The target is a ChrR-like cupin domain-containing protein, or one domain of it: MVEKILNWDEEAGVSTRMLKFPPGVETSEVIFHDFWEEVFILEGELHDKSISTTFTGGMYACRPPGMPHGPYISPIGCTTFEVRYYRK

The starting design is a 91-residue minibinder: GKKKMYFEFEFDKDSLKDVKGLIEFLEKELKEVEKEVEEGDEDDEEELFRELRALLVLVKFGLIMFDVSEEEREILRKLKRRILKGLRKVN

Predicted structure:
């Protein structure tokens, strides 16, 4: 898995990144965040075991704070565009 | 149906292959969302907020990931301003 930070604003708590999951990736952890996380699937497939859902290119998902997500499986690989923010 | 703990939308990925398709998609969807915002149904405010956020993410995607012309950049900036106006109305 490769991460590229595209924008970061520490004061506002906003960040934008791309993630690239190589073909065959399988992660082992369930993840929790205290921020809102928006994910736009650019290409490929990403299966999220916590919610039994496979996301494919063209899909958008918004994870609220505290939502369990992962572990991930991506047999064909996946590229995502992600925005993280705090809502007042 | 079973309530999801997260919001999701599915976009037409063919419309998102290049900046021209992205702009056309955004203009169409934003016009519809703006109409709903102006109609002022309080029961829909969270859904409208999520839709506007999704469109904002697509504008950011367009500005960062495509090699946009000055004209296309200006269109995307105007779309961003319209989205932010909508967010202020429903937030």

The site lies mostly on the target's β-strands. The binder's first strand pairs with target G58, Y60 and C62 through backbone hydrogen bonds, while its third helix lies across a hydrophobic patch that includes target F40, Y60 and F81, with E38 and R87 nearby. Every structure and binding effect here comes from computation, not measurement. Each step edits the best design so far, the incumbent.

What does F49W do in the third helix? It is expected to reduce affinity. The phenylalanine packs against target R87, and tryptophan reaches W36 and Y85 as well. But binder R50 loses its hydrogen bond to target Y85, so the bigger ring may disturb its neighbor.

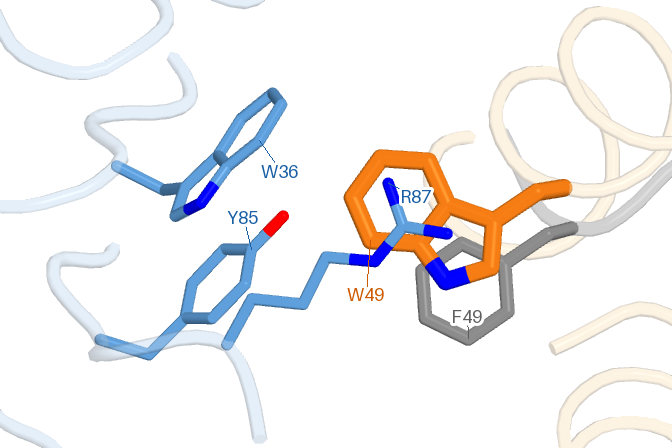
F49W beside target W36, Y85 and R87, with the old side chain gray, the new one orange and the target's residues blue. Throughout, dashed lines are the polar contacts of just the one model drawn; the text counts only contacts that most of the models share.

How does F49K compare? Predicted affinity is far lower. Lysine finds no lasting contact, perhaps because target R87 repels it. The binder shifts, and its F7 and F9 lose their backbone hydrogen bonds to the target.

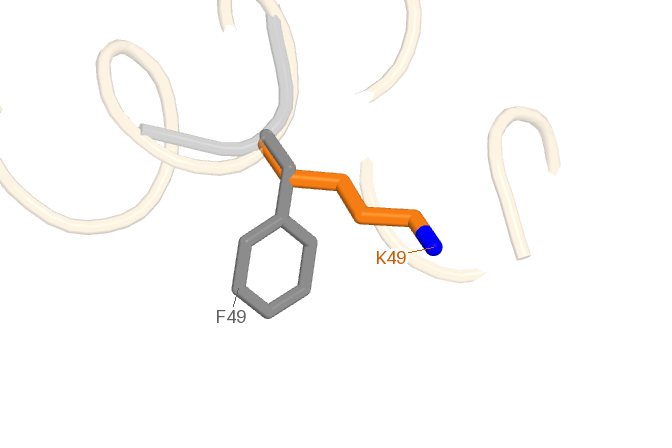
F49K, with the old binder overlaid on the new pose and no target residue near enough to draw.

What about A54E, further along the helix? It is computed to be strongly unfavorable. Alanine rests against target Y60, whereas the glutamate variant cannot be placed with confidence. A long, charged side chain probably fits poorly here, though the uncertain structure cannot confirm that.

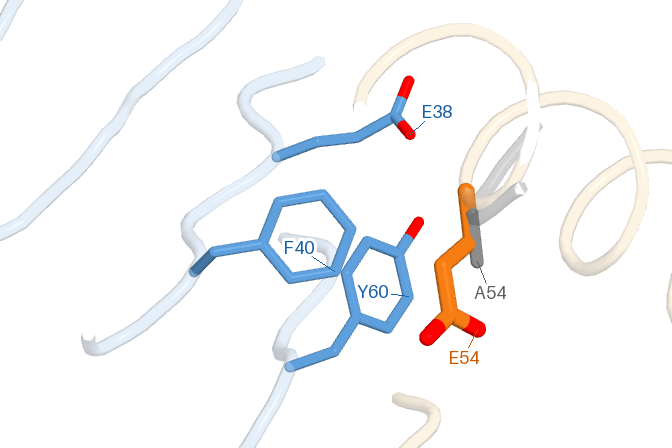
A54E near target E38, F40 and Y60.

What happens with R53M? The edit is expected to reduce affinity sharply. Methionine packs against target E38 and Y85 as arginine does, but cannot form its salt bridge with E38. Binder R50 picks up a bridge to E38, apparently without making up the loss.

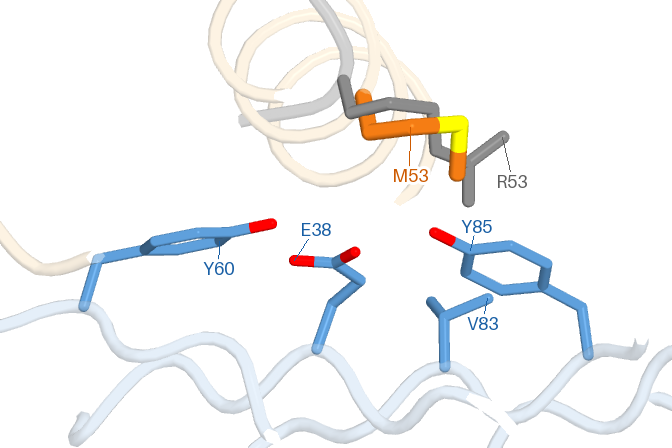
R53M among target E38, Y60, V83 and Y85.

And F9M, in the binder's strand? Predicted affinity rises, and this design becomes the incumbent. The backbone hydrogen bond to target Y60 survives, while the ring's packing against Y60 goes. A flexible hydrophobic side chain may fit more easily, but the contacts alone do not explain the gain.

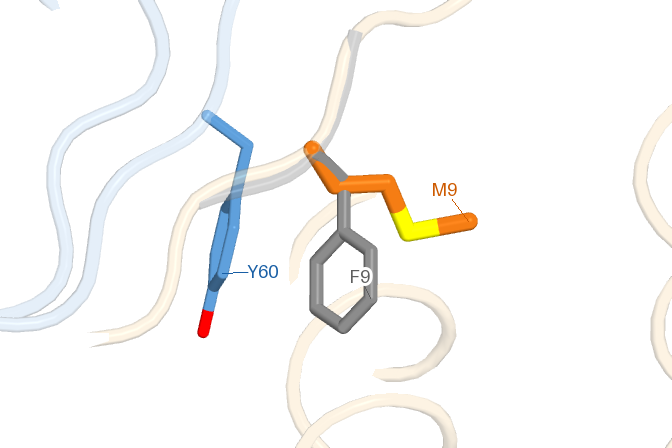
F9M next to target Y60.

What does M5W do in the loop before the strand? Predicted affinity is about the same, so the incumbent stays. Methionine only grazes target W36, C62 and P64. Tryptophan settles against P64 and M67, to no clear benefit.

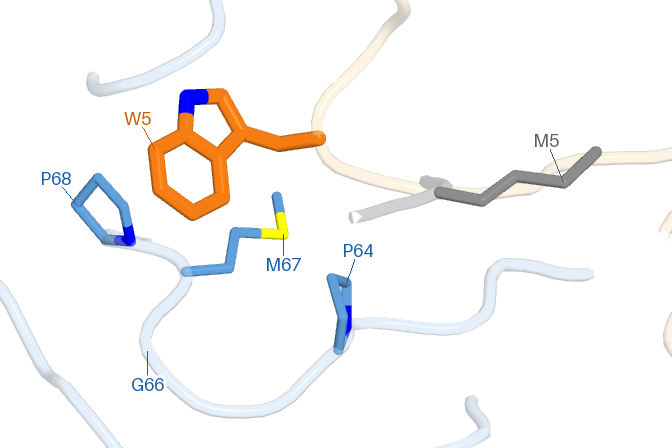
M5W near target P64, G66, M67 and P68, with the old binder overlaid on the new pose.

How does R53F fare? It is computed to be highly unfavorable. The ring keeps the packing against target E38 and Y85, but the salt bridge goes, and binder R50 again pairs with E38 instead. Bulk seems a poor substitute for arginine's charge.

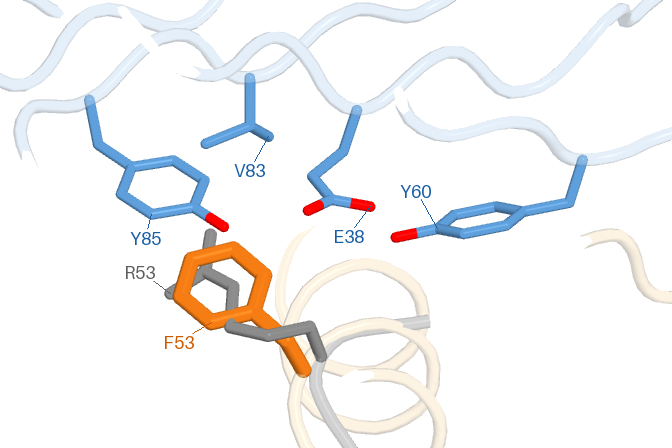
R53F among target E38, Y60, V83 and Y85.

What does F49W do with M9 in place? Predicted affinity is lower here too. Tryptophan adds contact with target W36, and the strand region gains some packing. However, binder R50 loses its contacts with target W36 and Y85, and binder E46 its salt bridge to target R87, which again suggests crowding.

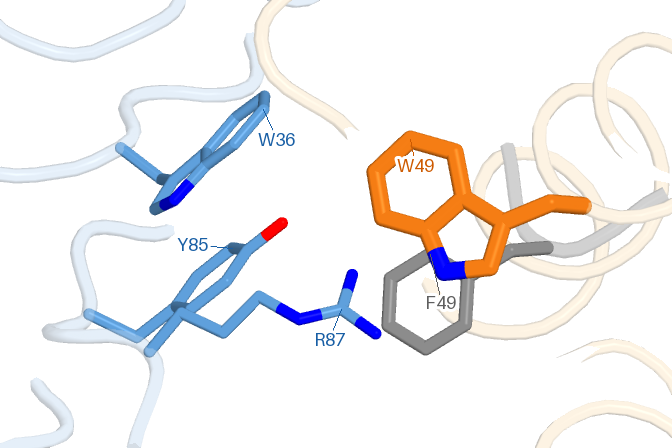
F49W beside target W36, Y85 and R87.

What about M5F? It is expected to reduce affinity. Like methionine, phenylalanine only brushes target W36, C62 and P64, and binder M9 gains packing against target Y60. Nothing in these contacts accounts for the drop.

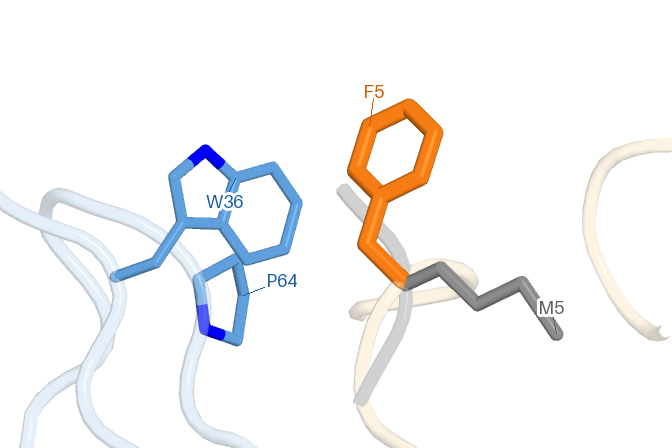
M5F near target W36 and P64.

Back in the strand, what comes of E8I? The edit is computed to be favorable and joins F9M in the incumbent. Glutamate lies against target A61, while isoleucine packs against F55. Binder Y6 also gains hydrogen bonds to target D48 and R63. Isoleucine favors β-strands and plausibly suits this hydrophobic surface better than a charge does.

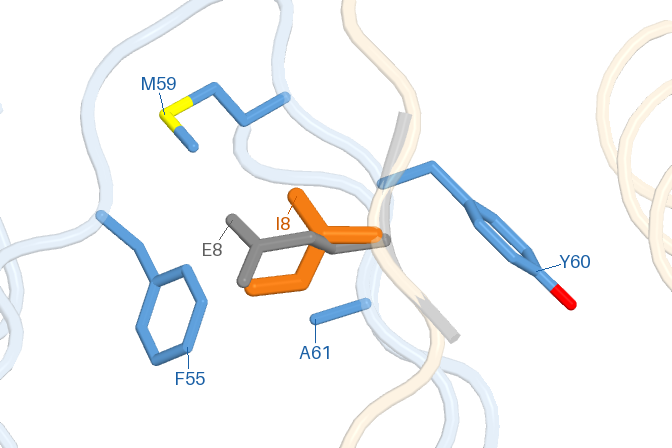
E8I beside target F55, M59, Y60 and A61.

How does L63I play out in the third helix? Predicted affinity hardly moves, and the edit is not kept. The leucine's packing against target W8 disappears, as does a salt bridge from binder K60 to target D9. These contacts appear to contribute little.

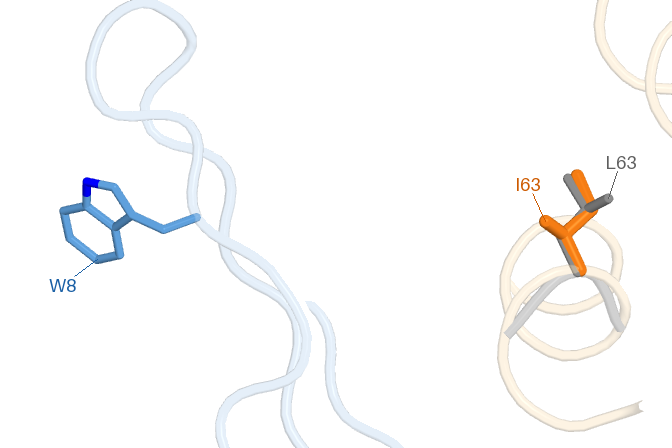
L63I next to target W8.

What happens with M9N? It is computed to be unfavorable. Asparagine keeps the backbone hydrogen bond to target Y60, but not the packing that methionine makes there in the current incumbent. The helix also loses contacts with target W8 and D9. Since methionine outperforms phenylalanine without that packing, the cost may lie in asparagine's polarity or its weak preference for strands.

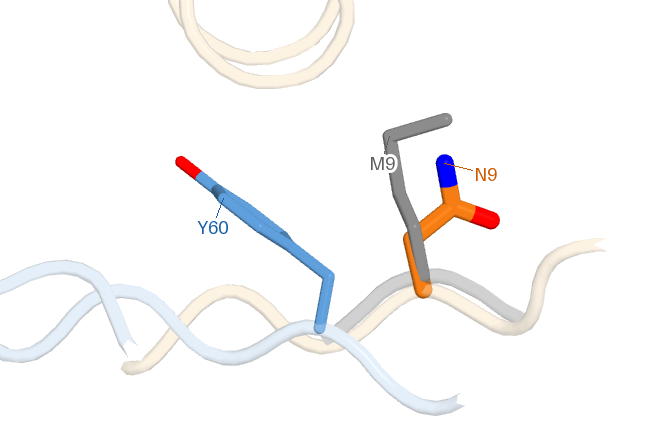
M9N next to target Y60.

And R53N? Predicted affinity falls steeply. The shorter, neutral side chain scarcely reaches target E38, Y60 and Y85, giving up both the salt bridge and the packing. The helix's contacts with target W8 and D9 vanish too.

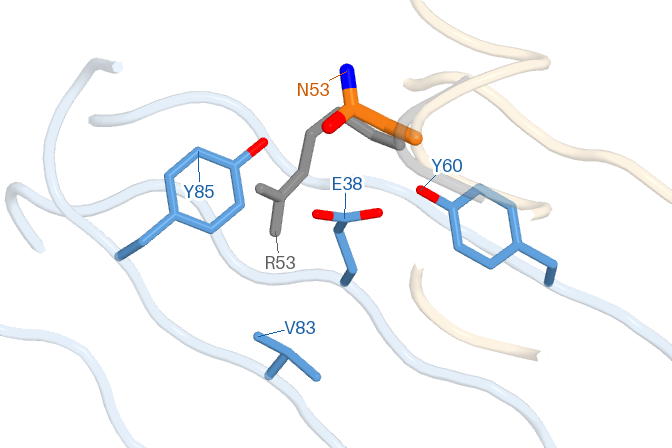
R53N among target E38, Y60, V83 and Y85.

What does E10V do in the strand? It is computed to be roughly neutral, leaving the incumbent in place. Both side chains pack against target M59, which suggests that charge matters little here.

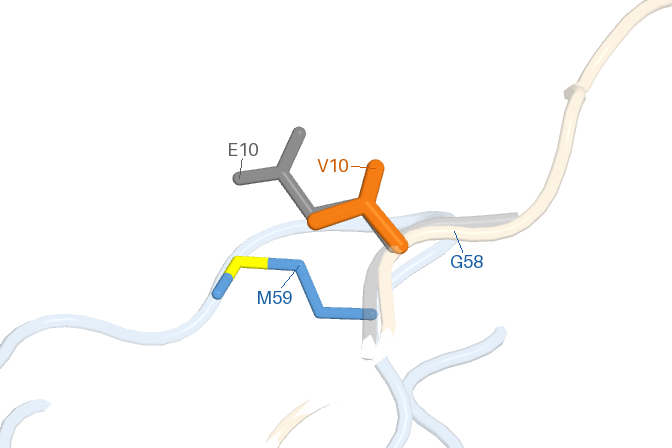
E10V beside target G58 and M59.

How about Y6L, just before the strand? It is expected to enhance affinity and is carried forward with E8I+F9M. Tyrosine hydrogen-bonds to target D48 and R63 and packs against both, along with I51, F55, A61 and M67. Leucine keeps only the packing against R63 and M67, and binder K3 now sits near the like-charged target R87. The contacts do not explain the gain, though the smaller side chain may relieve strain.

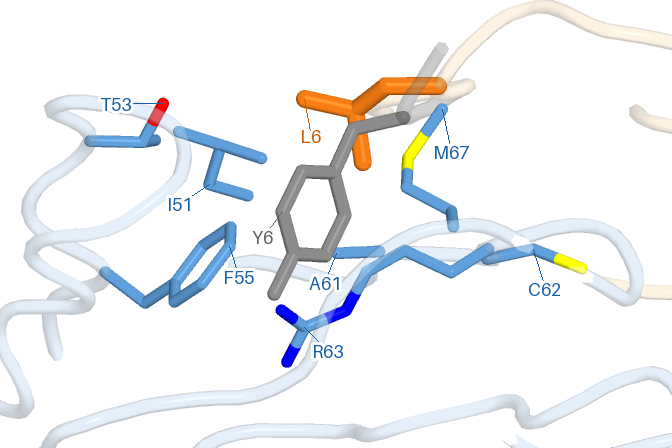
Y6L among target I51, F55, A61, R63 and M67.

What comes of K3R, near the binder's N-terminus? Predicted affinity is essentially unchanged, so lysine stays. Arginine packs against target W36 and R87 and hydrogen-bonds to the backbone of K88. It still places a positive charge beside R87, which may limit any benefit.

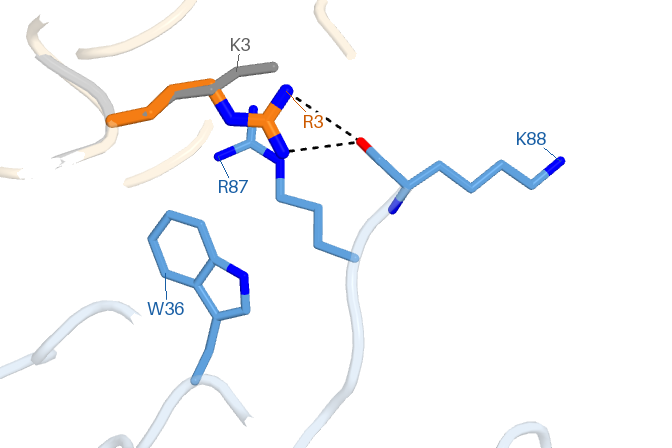
K3R near target W36, R87 and K88.

How does R53S fare? The edit is expected to reduce affinity, though by less than the other replacements here did in earlier incumbents. Serine gives up the packing and the salt bridge but hydrogen-bonds to target E38. That polar link may preserve part of what arginine provides.

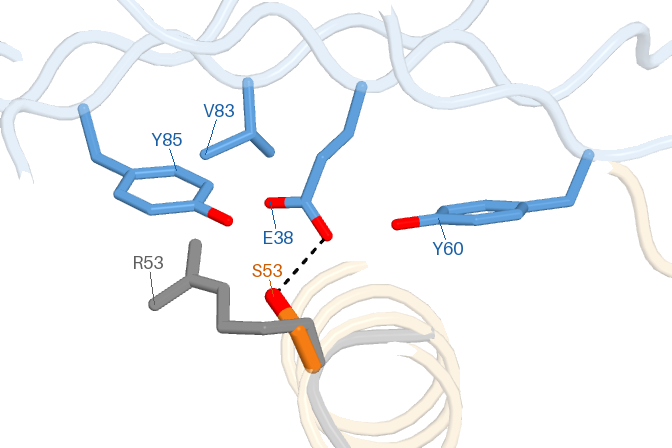
R53S among target E38, Y60, V83 and Y85.

The best design carries Y6L+E8I+F9M, with a confidently modelled interface and a predicted affinity far above the starting design's: GKKKMLFIMEFDKDSLKDVKGLIEFLEKELKEVEKEVEEGDEDDEEELFRELRALLVLVKFGLIMFDVSEEEREILRKLKRRILKGLRKVN

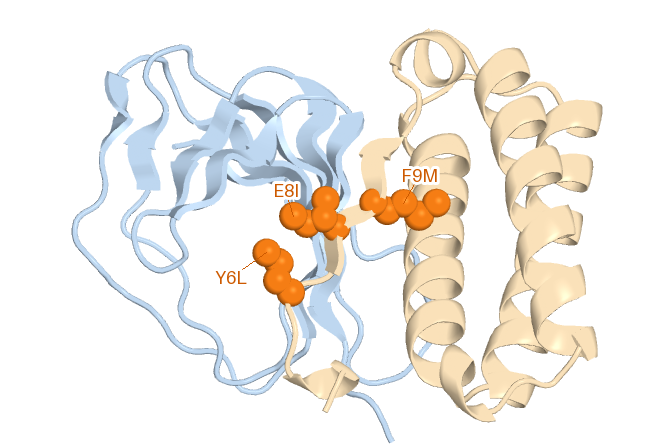
The whole final complex, with the target pale blue, the binder pale orange and the side chains of Y6L+E8I+F9M as orange spheres.

So what does this target want? The predictions favor a binder strand whose positions 7, 9 and 11 make backbone hydrogen bonds to target C62, Y60 and G58. Moderately sized hydrophobic side chains do best in and beside it: leucine at 6, isoleucine at 8 and methionine at 9, although I8 has no steady target contact in the final model. Binder F11, L16, V57, L58, F61, I64 and M65 cover the hydrophobic patch around target F40 and F81, but no step tests them.

On the third helix, the predictions favor arginine at 53 to pair with target E38, alanine at 54 against target Y60, and phenylalanine at 49 against target R87. They argue against neutral replacements at 53, glutamate at 54, lysine or tryptophan at 49, asparagine at 9 and phenylalanine at 5. Positions 3, 10 and 63 tolerate the edits tried. Extra contacts are an unreliable guide: F49W adds some and lowers predicted affinity, while Y6L sheds several and raises it.